# Varying a nanobody against bacterial YciH

A glutamate on a helix of YciH, a bacterial stress response translation initiation inhibitor, lies where two kinds of chemistry meet. In the starting complex it pairs with a nanobody arginine while also touching an isoleucine and a phenylalanine. All structures here are modeled, so every effect on binding is a prediction, not a measurement.

Target sequence: MASRTVYSTAHGRICPRCGWPDANCQCSSNRPANEPLPSRIVAKLRMEKKGRGGKMVTVIDGLPRNDEFLKELAHELKRSCGTGGTVIGGGIELRGDLRDRLREVLAQKGFTVKG

Starting nanobody: QVQLQESGGGLVMTGGSLRLSCAVSGRSDDVIYMAWFRQAPGKEREFVSGMRAITGRTYSADSVKDRFTISRDKTKNTVYLQMNSLKPEDTAVYYCAASTKFINSPLSDEEAYDYWGQGTQVTVSS

Modelled complex:
Amino acid sequence: MASRTVYSTAHGRICPRCGWPDANCQCSSNRPANEPLPSRIVAKLRMEKKGRGGKMVTVIDGLPRNDEFLKELAHELKRSCGTGGTVIGGGIELRGDLRDRLREVLAQKGFTVKG
Amino acid sequence: QVQLQESGGGLVMTGGSLRLSCAVSGRSDDVIYMAWFRQAPGKEREFVSGMRAITGRTYSADSVKDRFTISRDKTKNTVYLQMNSLKPEDTAVYYCAASTKFINSPLSDEEAYDYWGQGTQVTVSS
């Protein structure tokens, strides 16, 4: 029965690759493998220069390599910060120096933020 | 800052259908996860079905996954629960729930959601 039993303090009943409950997991279909979602996520902020013009980007590291999670977070951060960006492996890259804004937004979204 | 109001509950015969609605207002663009829970008399509240607001991916408890479908109308800021092939065991108060946070708990868990509606009664009779 899919009830409270899909809950687990260890998150063992949630598929660590796709984030769906194990009973509804679609990992055997054409879906990419995903890192398990930990109970606590620490987002690490840093600045980089990109391209020949040295344009500033803010990079958010320390994120689980979970495709759906990263897609959702990138979408939300681009909306909240009004800028462009992309997922890069286990991180997200946003145009501009957004560290102050991101500390506020990420804290509101439930992350611990360093950087 | 997010407000949820359920509607559409009522009395229905076994085998019948109902569609519940959840109007989402306030800072509705901040919602990341949405779900329906239910609580039968004398029982703990349990997860029914949920949806990731950004990707649209849905998930449901095994007991309802072939009968209930969660969906959303983005233009109306409304989340639905289509309930088919209803059984007396589906009798419960149904709650709409939402989260504005990227959470560190299973999405089927009550603790994953920071906003709740007041509930709507569904009664399935023989």

Residues are numbered sequentially along each chain, without an antibody numbering scheme. That glutamate is the target's Glu72, and its partners are Arg52 and Ile54 in the binder's CDR2 loop and Phe102 in CDR3. The starting nanobody is the initial running best.

## Lysine in place of Ile54, threonine in place of Lys101

The binder's Ile54 rests against the target's Glu72 and His75. Its Lys101 lies along target Lys109 and Gly110 and hydrogen-bonds to the Gln108 backbone. Benchmarked against the running best, this variant ranks far lower for predicted binding. It has no reliable placement, so neither replacement can be singled out.

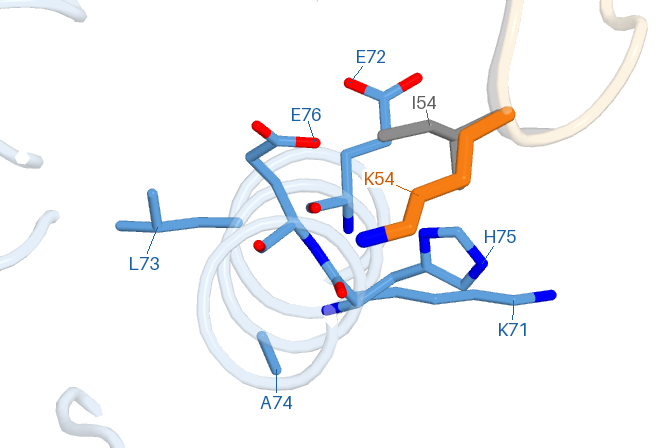
Lysine in place of Ile54, laid onto the earlier pose near target Glu72 and His75, with the old side chain gray, the new one orange and target residues blue. The close-ups each come from a single predicted structure, whose polar contacts are dashed; the discussion ignores those that don't recur across predictions.

## Phenylalanine in place of Tyr33

Tyr33, in the binder's CDR1, only grazes target Glu72. Predicted binding by the phenylalanine variant resembles that of the running best. The new ring grazes the same residue, suggesting that the hydroxyl contributes little. Tyrosine stays.

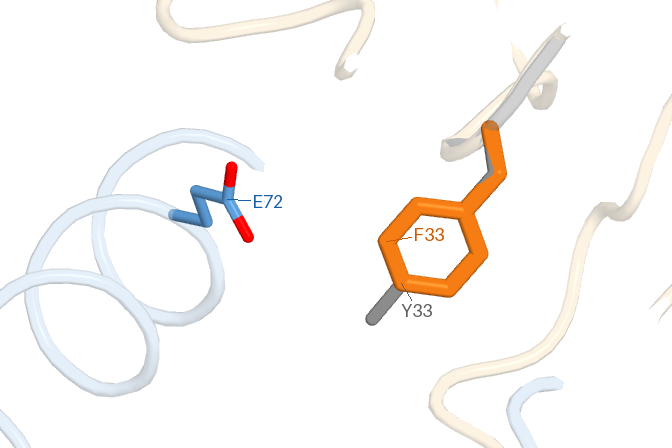
Phenylalanine in place of Tyr33 near target Glu72, with the old binder laid onto the new pose.

## Valine in place of Ile32, tryptophan in place of Phe102

The binder's Ile32 leans on target Glu76. Phe102 nestles among the target's Phe69, Glu72, Leu73, Glu76, Lys109 and Phe111, and forms a backbone hydrogen bond with Lys109. The variant shows greatly reduced predicted binding, with no dependable pose. Tryptophan may overfill the pocket, although the shorter valine could also matter.

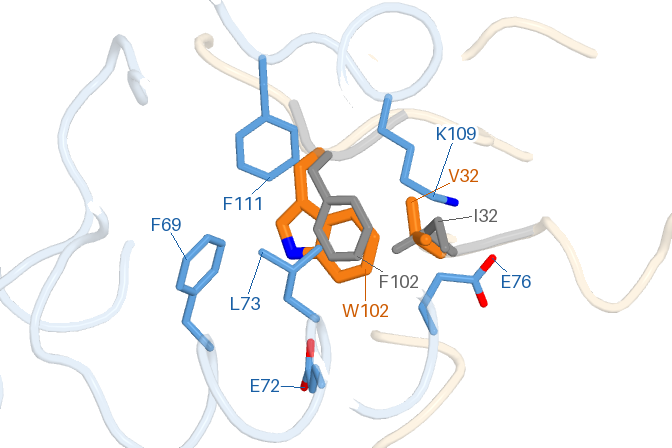
Tryptophan in place of Phe102 and valine in place of Ile32, with target Phe69, Leu73, Glu76 and Phe111.

## Arginine in place of Ser105

Ser105, in the binder's CDR3, has no lasting contact with the target. The modeled interaction benefits from arginine here, and this variant becomes the running best. The pose shifts, yet arginine only brushes target Asn24. So light a contact does not explain the gain, which may come from the repositioning.

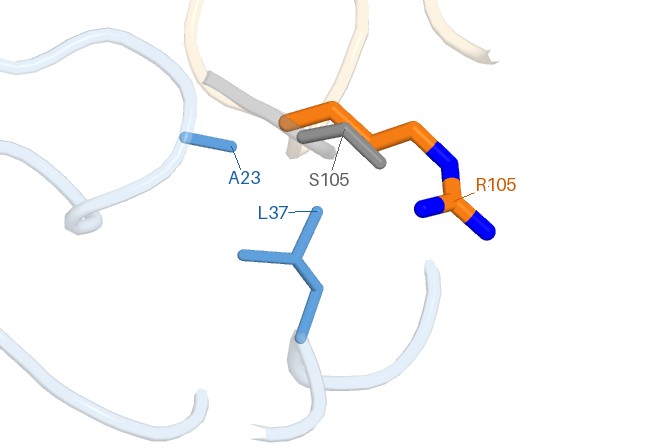
Arginine in place of Ser105 near target Ala23 and Leu37, with the old binder laid onto the new pose.

## Tryptophan in place of Arg105, threonine in place of Pro106

These CDR3 residues lightly touch the target, Arg105 at Asn24 and Pro106 at Ala23. Against the running best, the variant ranks much lower for computed binding. In a shifted pose, tryptophan lies against target Arg4 and Leu37, with a backbone hydrogen bond to Arg4, while threonine skims Ile14 and Gly19. The binder also gains contacts with target His11, Cys18 and Trp20, so new contacts alone need not mean a better design. Losing proline's rigidity may contribute.

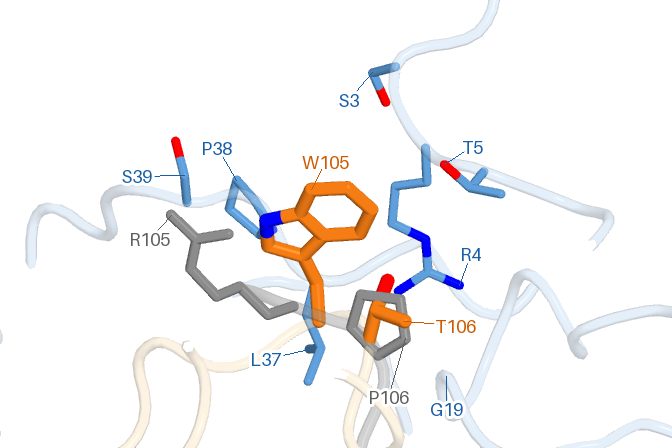
Tryptophan in place of Arg105 and threonine in place of Pro106 near target Arg4, Gly19 and Leu37, with the old binder laid onto the new pose.

## Proline in place of Tyr33, phenylalanine in place of Leu107

The binder's Tyr33 skims target Glu72, and its Leu107, in CDR3, skims target Ala23 and Asn24. Predicted binding by this variant trails far behind that of the running best, and its placement is uncertain. Such faint contacts explain little. Proline might distort the CDR1 backbone, but its effect is not isolated.

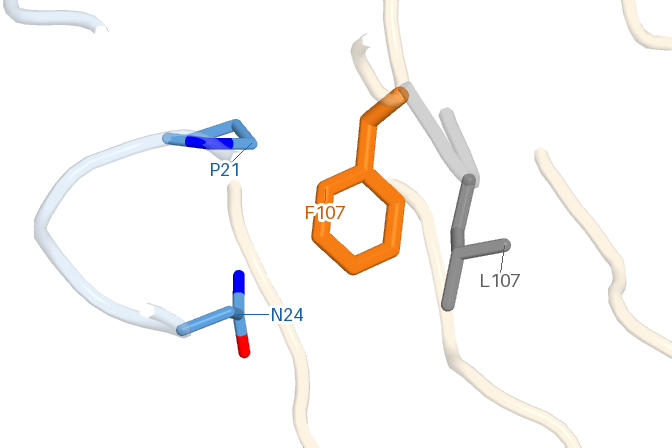
Phenylalanine in place of Leu107, with target Pro21 and Asn24.

## Tyrosine in place of Arg52, valine in place of Pro106

The binder's Arg52 forms salt bridges with target Glu68 and Glu72 and a hydrogen bond to the Asn24 backbone. Pro106 just reaches target Ala23. The variant shows sharply reduced binding in the model, without a trustworthy pose. Removing a positive charge from beside the glutamates is a plausible cause, though valine may also loosen CDR3.

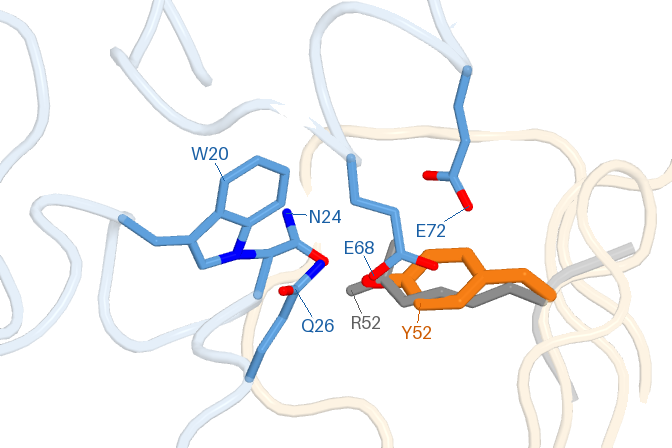
Tyrosine in place of Arg52, laid onto the earlier pose near target Asn24, Glu68 and Glu72.

## Tyrosine in place of Phe102

The binder's Phe102 occupies the pocket lined by target Phe69, Leu73 and Phe111. The predicted interaction suffers badly with tyrosine, and no convincing pose emerges. The only difference is a hydroxyl, which probably lacks room or a hydrogen-bond partner among these nonpolar side chains.

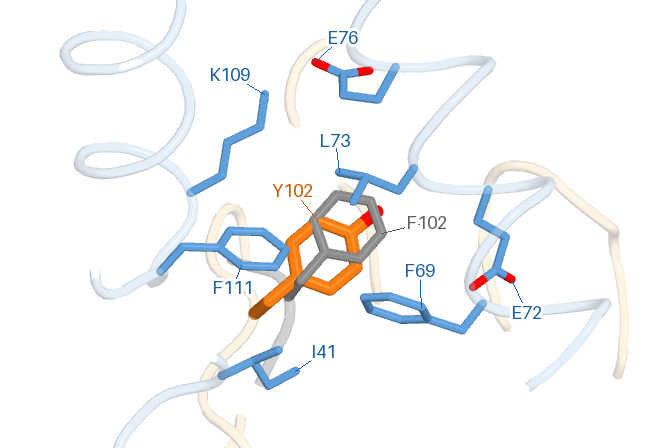
Tyrosine in place of Phe102, laid onto the earlier pose among target Phe69, Leu73 and Phe111.

## Histidine in place of Ile54, asparagine in place of Tyr59

In the binder's CDR2, Ile54 sits against target Glu72 and His75, while Tyr59 now just brushes Glu68. Benchmarked against the running best, the variant ranks far lower for predicted binding and cannot be placed reliably. Histidine's flat, polar ring may fit the helix less well than isoleucine does, but asparagine could share responsibility.

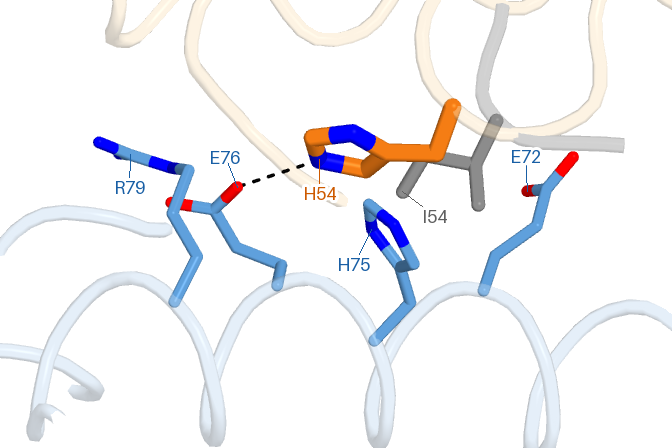
Histidine in place of Ile54, with target Glu72, His75, Glu76 and Arg79.

## Glycine in place of Ile54, arginine in place of Lys101

The binder's Ile54 covers target Glu72 and His75, and its Lys101 runs along target Lys109 and Gly110. Computed binding by this variant falls well short of the running best, with the pose unresolved. Arginine preserves charge whereas glycine removes a whole side chain, making glycine the likelier, though unproven, cause.

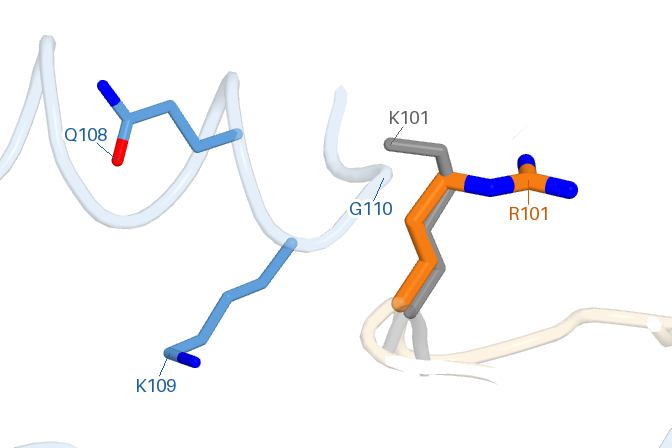
Arginine in place of Lys101, laid onto the earlier pose near target Gln108, Lys109 and Gly110.

## Threonine in place of Ile103, glycine in place of Asn104

In the binder's CDR3, Ile103 grazes target Asn24 and Ile41. Asn104 leans on target Ile41 and hydrogen-bonds to the Pro38 backbone. The variant shows improved predicted binding and becomes the running best.

As the pose shifts, threonine hydrogen-bonds to the target's Ser39 backbone, glycine bonds backbone to backbone with Pro38, and Ile54 gains contact with target Glu76. A small polar residue beside a flexible glycine may let CDR3 follow this target loop more closely. The credit belongs to the pair.

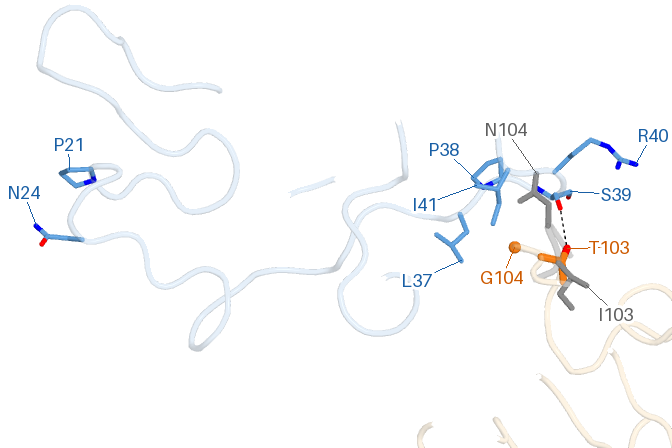
Threonine in place of Ile103 and glycine in place of Asn104, with target Pro38, Ser39 and Ile41.

## Tryptophan in place of Ile54, isoleucine in place of Arg57

The binder's Ile54 now spans target Glu72, His75 and Glu76, and Arg57, also in CDR2, forms a salt bridge with Glu68. The modeled interaction suffers severely in this variant. In a shifted pose, tryptophan meets target Lys71, Glu72 and His75, hydrogen-bonding to the histidine, while isoleucine hardly reaches Glu68. The binder's Thr55 also loses its hydrogen bond to Glu68. Weakening the hold on that glutamate may outweigh whatever the large ring adds.

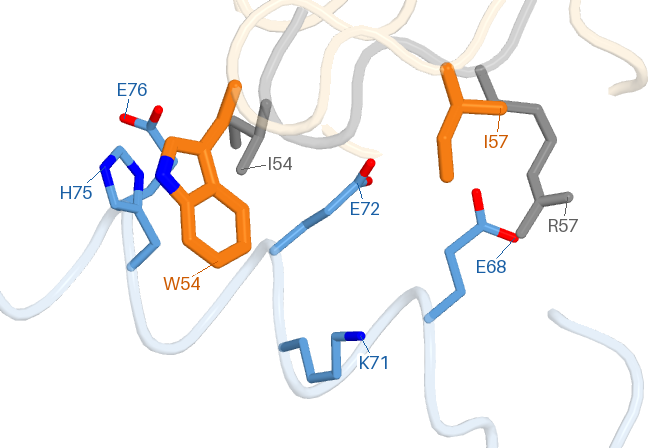
Tryptophan in place of Ile54 and isoleucine in place of Arg57, with target Glu68, Lys71, Glu72 and His75.

## Valine in place of Ala112

Ala112, in the binder's CDR3, makes no steady contact with the target. Compared with the running best, the valine variant ranks higher for predicted binding and is carried forward. Valine also stays clear of the target. Elsewhere, the binder's Arg105 settles against target Ser39, while Lys101 loses a hydrogen bond to the target's Gln108 backbone. The benefit is probably indirect, perhaps through the shape of CDR3.

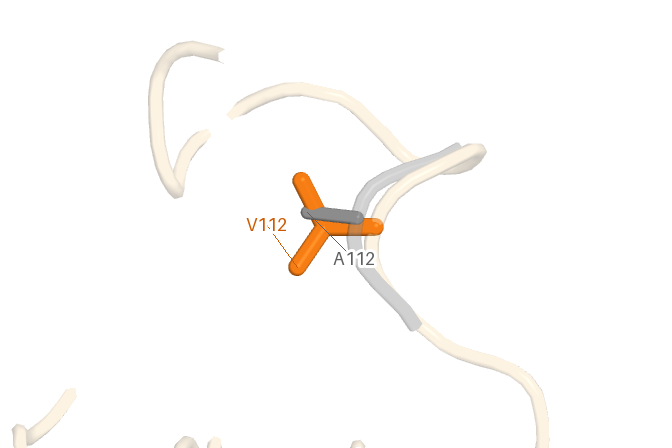
Valine in place of Ala112, with no target residue close enough to be drawn.

## Glycine in place of Ile54, tyrosine in place of Phe102

The binder's Ile54 and Phe102 both touch target Glu72 and Glu76, with Phe102 also filling the nonpolar pocket. Predicted binding by this variant lags far behind that of the running best. Glycine only skims Glu72. Tyrosine keeps the pocket and the backbone bond to target Lys109 but loses both glutamates. The binder's Thr55 gains a hydrogen bond to Glu72, while Ile32 leaves Glu76. Thinner coverage of the helix is a likely reason.

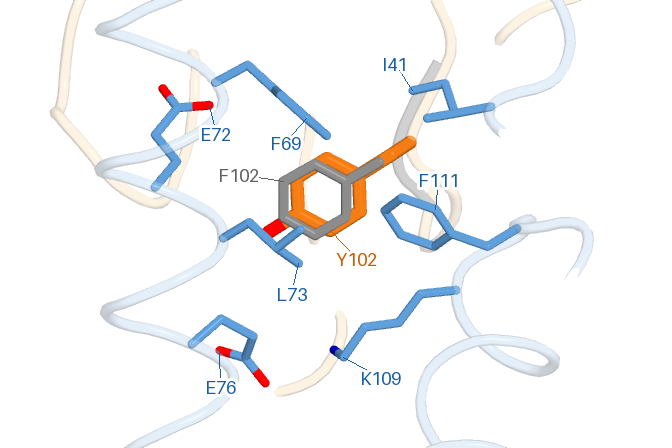
Tyrosine in place of Phe102, with target Phe69, Leu73, Lys109 and Phe111.

## Glutamine in place of Phe102, phenylalanine in place of Gly104

The binder's Phe102 holds the pocket, and its Gly104 bonds to the target's Pro38 backbone. The variant shows much weaker predicted binding and adopts a different pose. Glutamine hydrogen-bonds with target Glu76 and Lys109 but loses Phe111. The new phenylalanine meets target Leu37, Ile41, Phe69 and Phe111, without the bond to Pro38. An aromatic ring at this other position apparently cannot substitute for the earlier arrangement.

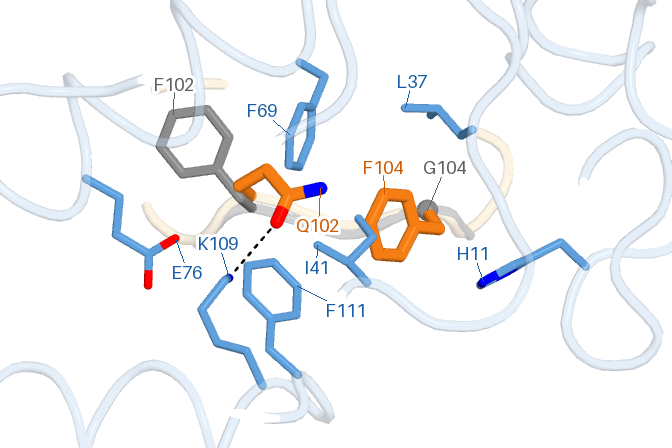
Glutamine in place of Phe102 and phenylalanine in place of Gly104 near target Ile41, Phe69 and Phe111, with the old binder laid onto the new pose.

## Tyrosine in place of Ile54, leucine in place of Phe102

The binder's Ile54 lies on the helix around target His75, and Phe102 sits against target Phe69, Leu73 and Phe111. The computed interaction suffers greatly, leaving no credible pose. Leucine is nonpolar but may underfill the pocket, and tyrosine may be too bulky against the helix. Their effects cannot be separated.

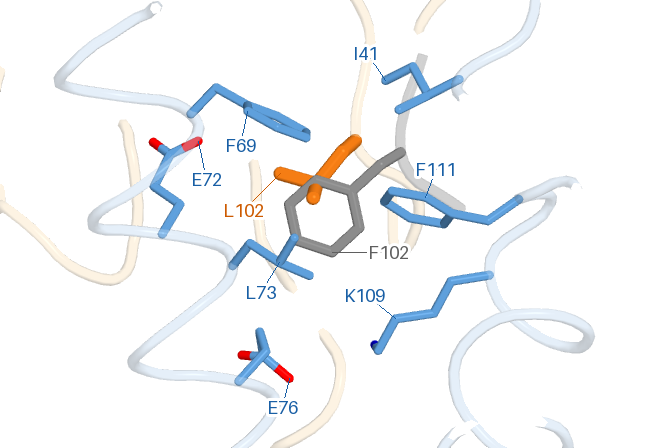
Leucine in place of Phe102, with target Phe69, Leu73 and Phe111.

## Phenylalanine in place of Thr103

The binder's Thr103 hydrogen-bonds to the target's Ser39 backbone. Benchmarked against the running best, the phenylalanine variant ranks far lower for predicted binding, and its position is uncertain. The ring cannot supply threonine's hydrogen bond and may crowd the neighboring Phe102.

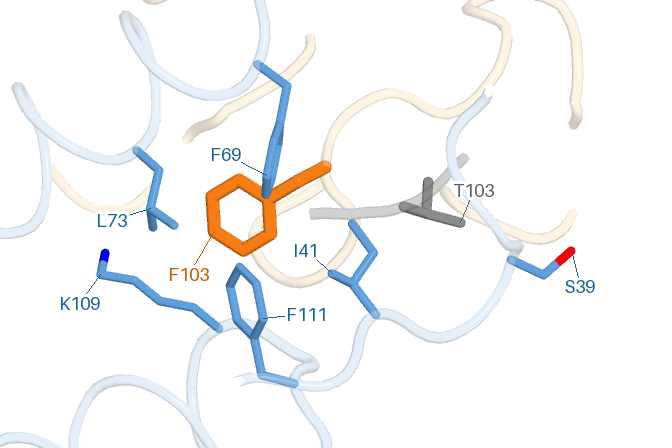
Phenylalanine in place of Thr103, laid onto the earlier pose near target Ser39, Ile41 and Phe69.

## Proline in place of Ile54

The binder's Ile54 contacts target Glu72, His75 and Glu76. Predicted binding by the proline variant trails that of the running best by a wide margin. The pose shifts, and proline keeps the glutamates but loses His75. The binder's Arg52 no longer lies against target Glu68, although Asp30 escapes a like-charge encounter with target Glu76. Proline's short reach and constrained backbone probably spoil the fit of CDR2.

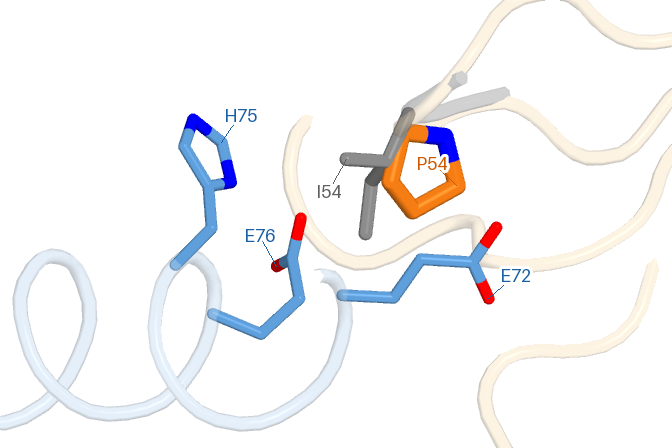
Proline in place of Ile54, with target Glu72, His75 and Glu76.

## The overall best design

The best design carries threonine in place of Ile103, glycine in place of Asn104, arginine in place of Ser105 and valine in place of Ala112, all in CDR3. Its predicted binding is far better than that of the starting nanobody, and its interface is modeled with confidence.

Final nanobody: QVQLQESGGGLVMTGGSLRLSCAVSGRSDDVIYMAWFRQAPGKEREFVSGMRAITGRTYSADSVKDRFTISRDKTKNTVYLQMNSLKPEDTAVYYCAASTKFTGRPLSDEEVYDYWGQGTQVTVSS

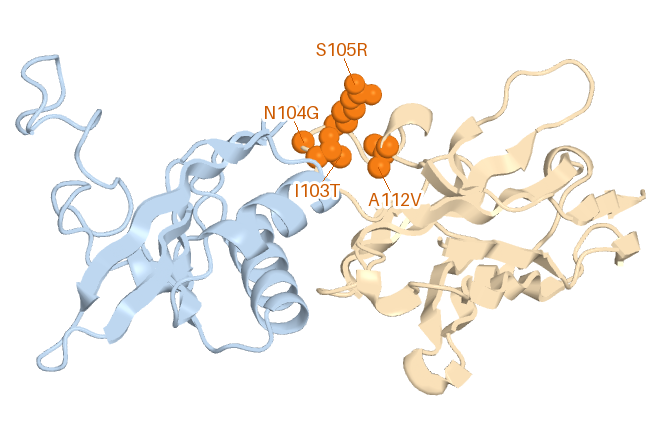
The whole final complex, with the target pale blue, the binder pale orange and side chains that differ from the start as orange spheres.

## What this target wants from a binder

The predictions favor phenylalanine at binder position 102, seated among target Phe69, Leu73 and Phe111, and isoleucine at 54, across target Glu72, His75 and Glu76. Every variant altering either fares far worse, though only tyrosine at 102 and proline at 54 are tested alone.

Around this core, the favored design meets the target's Glu68 and Glu72 with positive charge from Arg52 and Arg57, plus a hydrogen bond from Thr55 to Glu68. The binder's Asp30 pairs with target Arg79, and its Lys101 lies along target Lys109 and Gly110. For the target's Pro38 and Ser39 loop, the predictions favor threonine at 103 with glycine at 104, which bond to its backbone, and arginine at 105. Valine at 112 appears to help indirectly.

The models argue against adding a hydroxyl to the pocket ring, placing proline at 54 or putting a bulky ring at 103. Less directly, they caution against removing the CDR2 arginines or Pro106, or enlarging Gly104.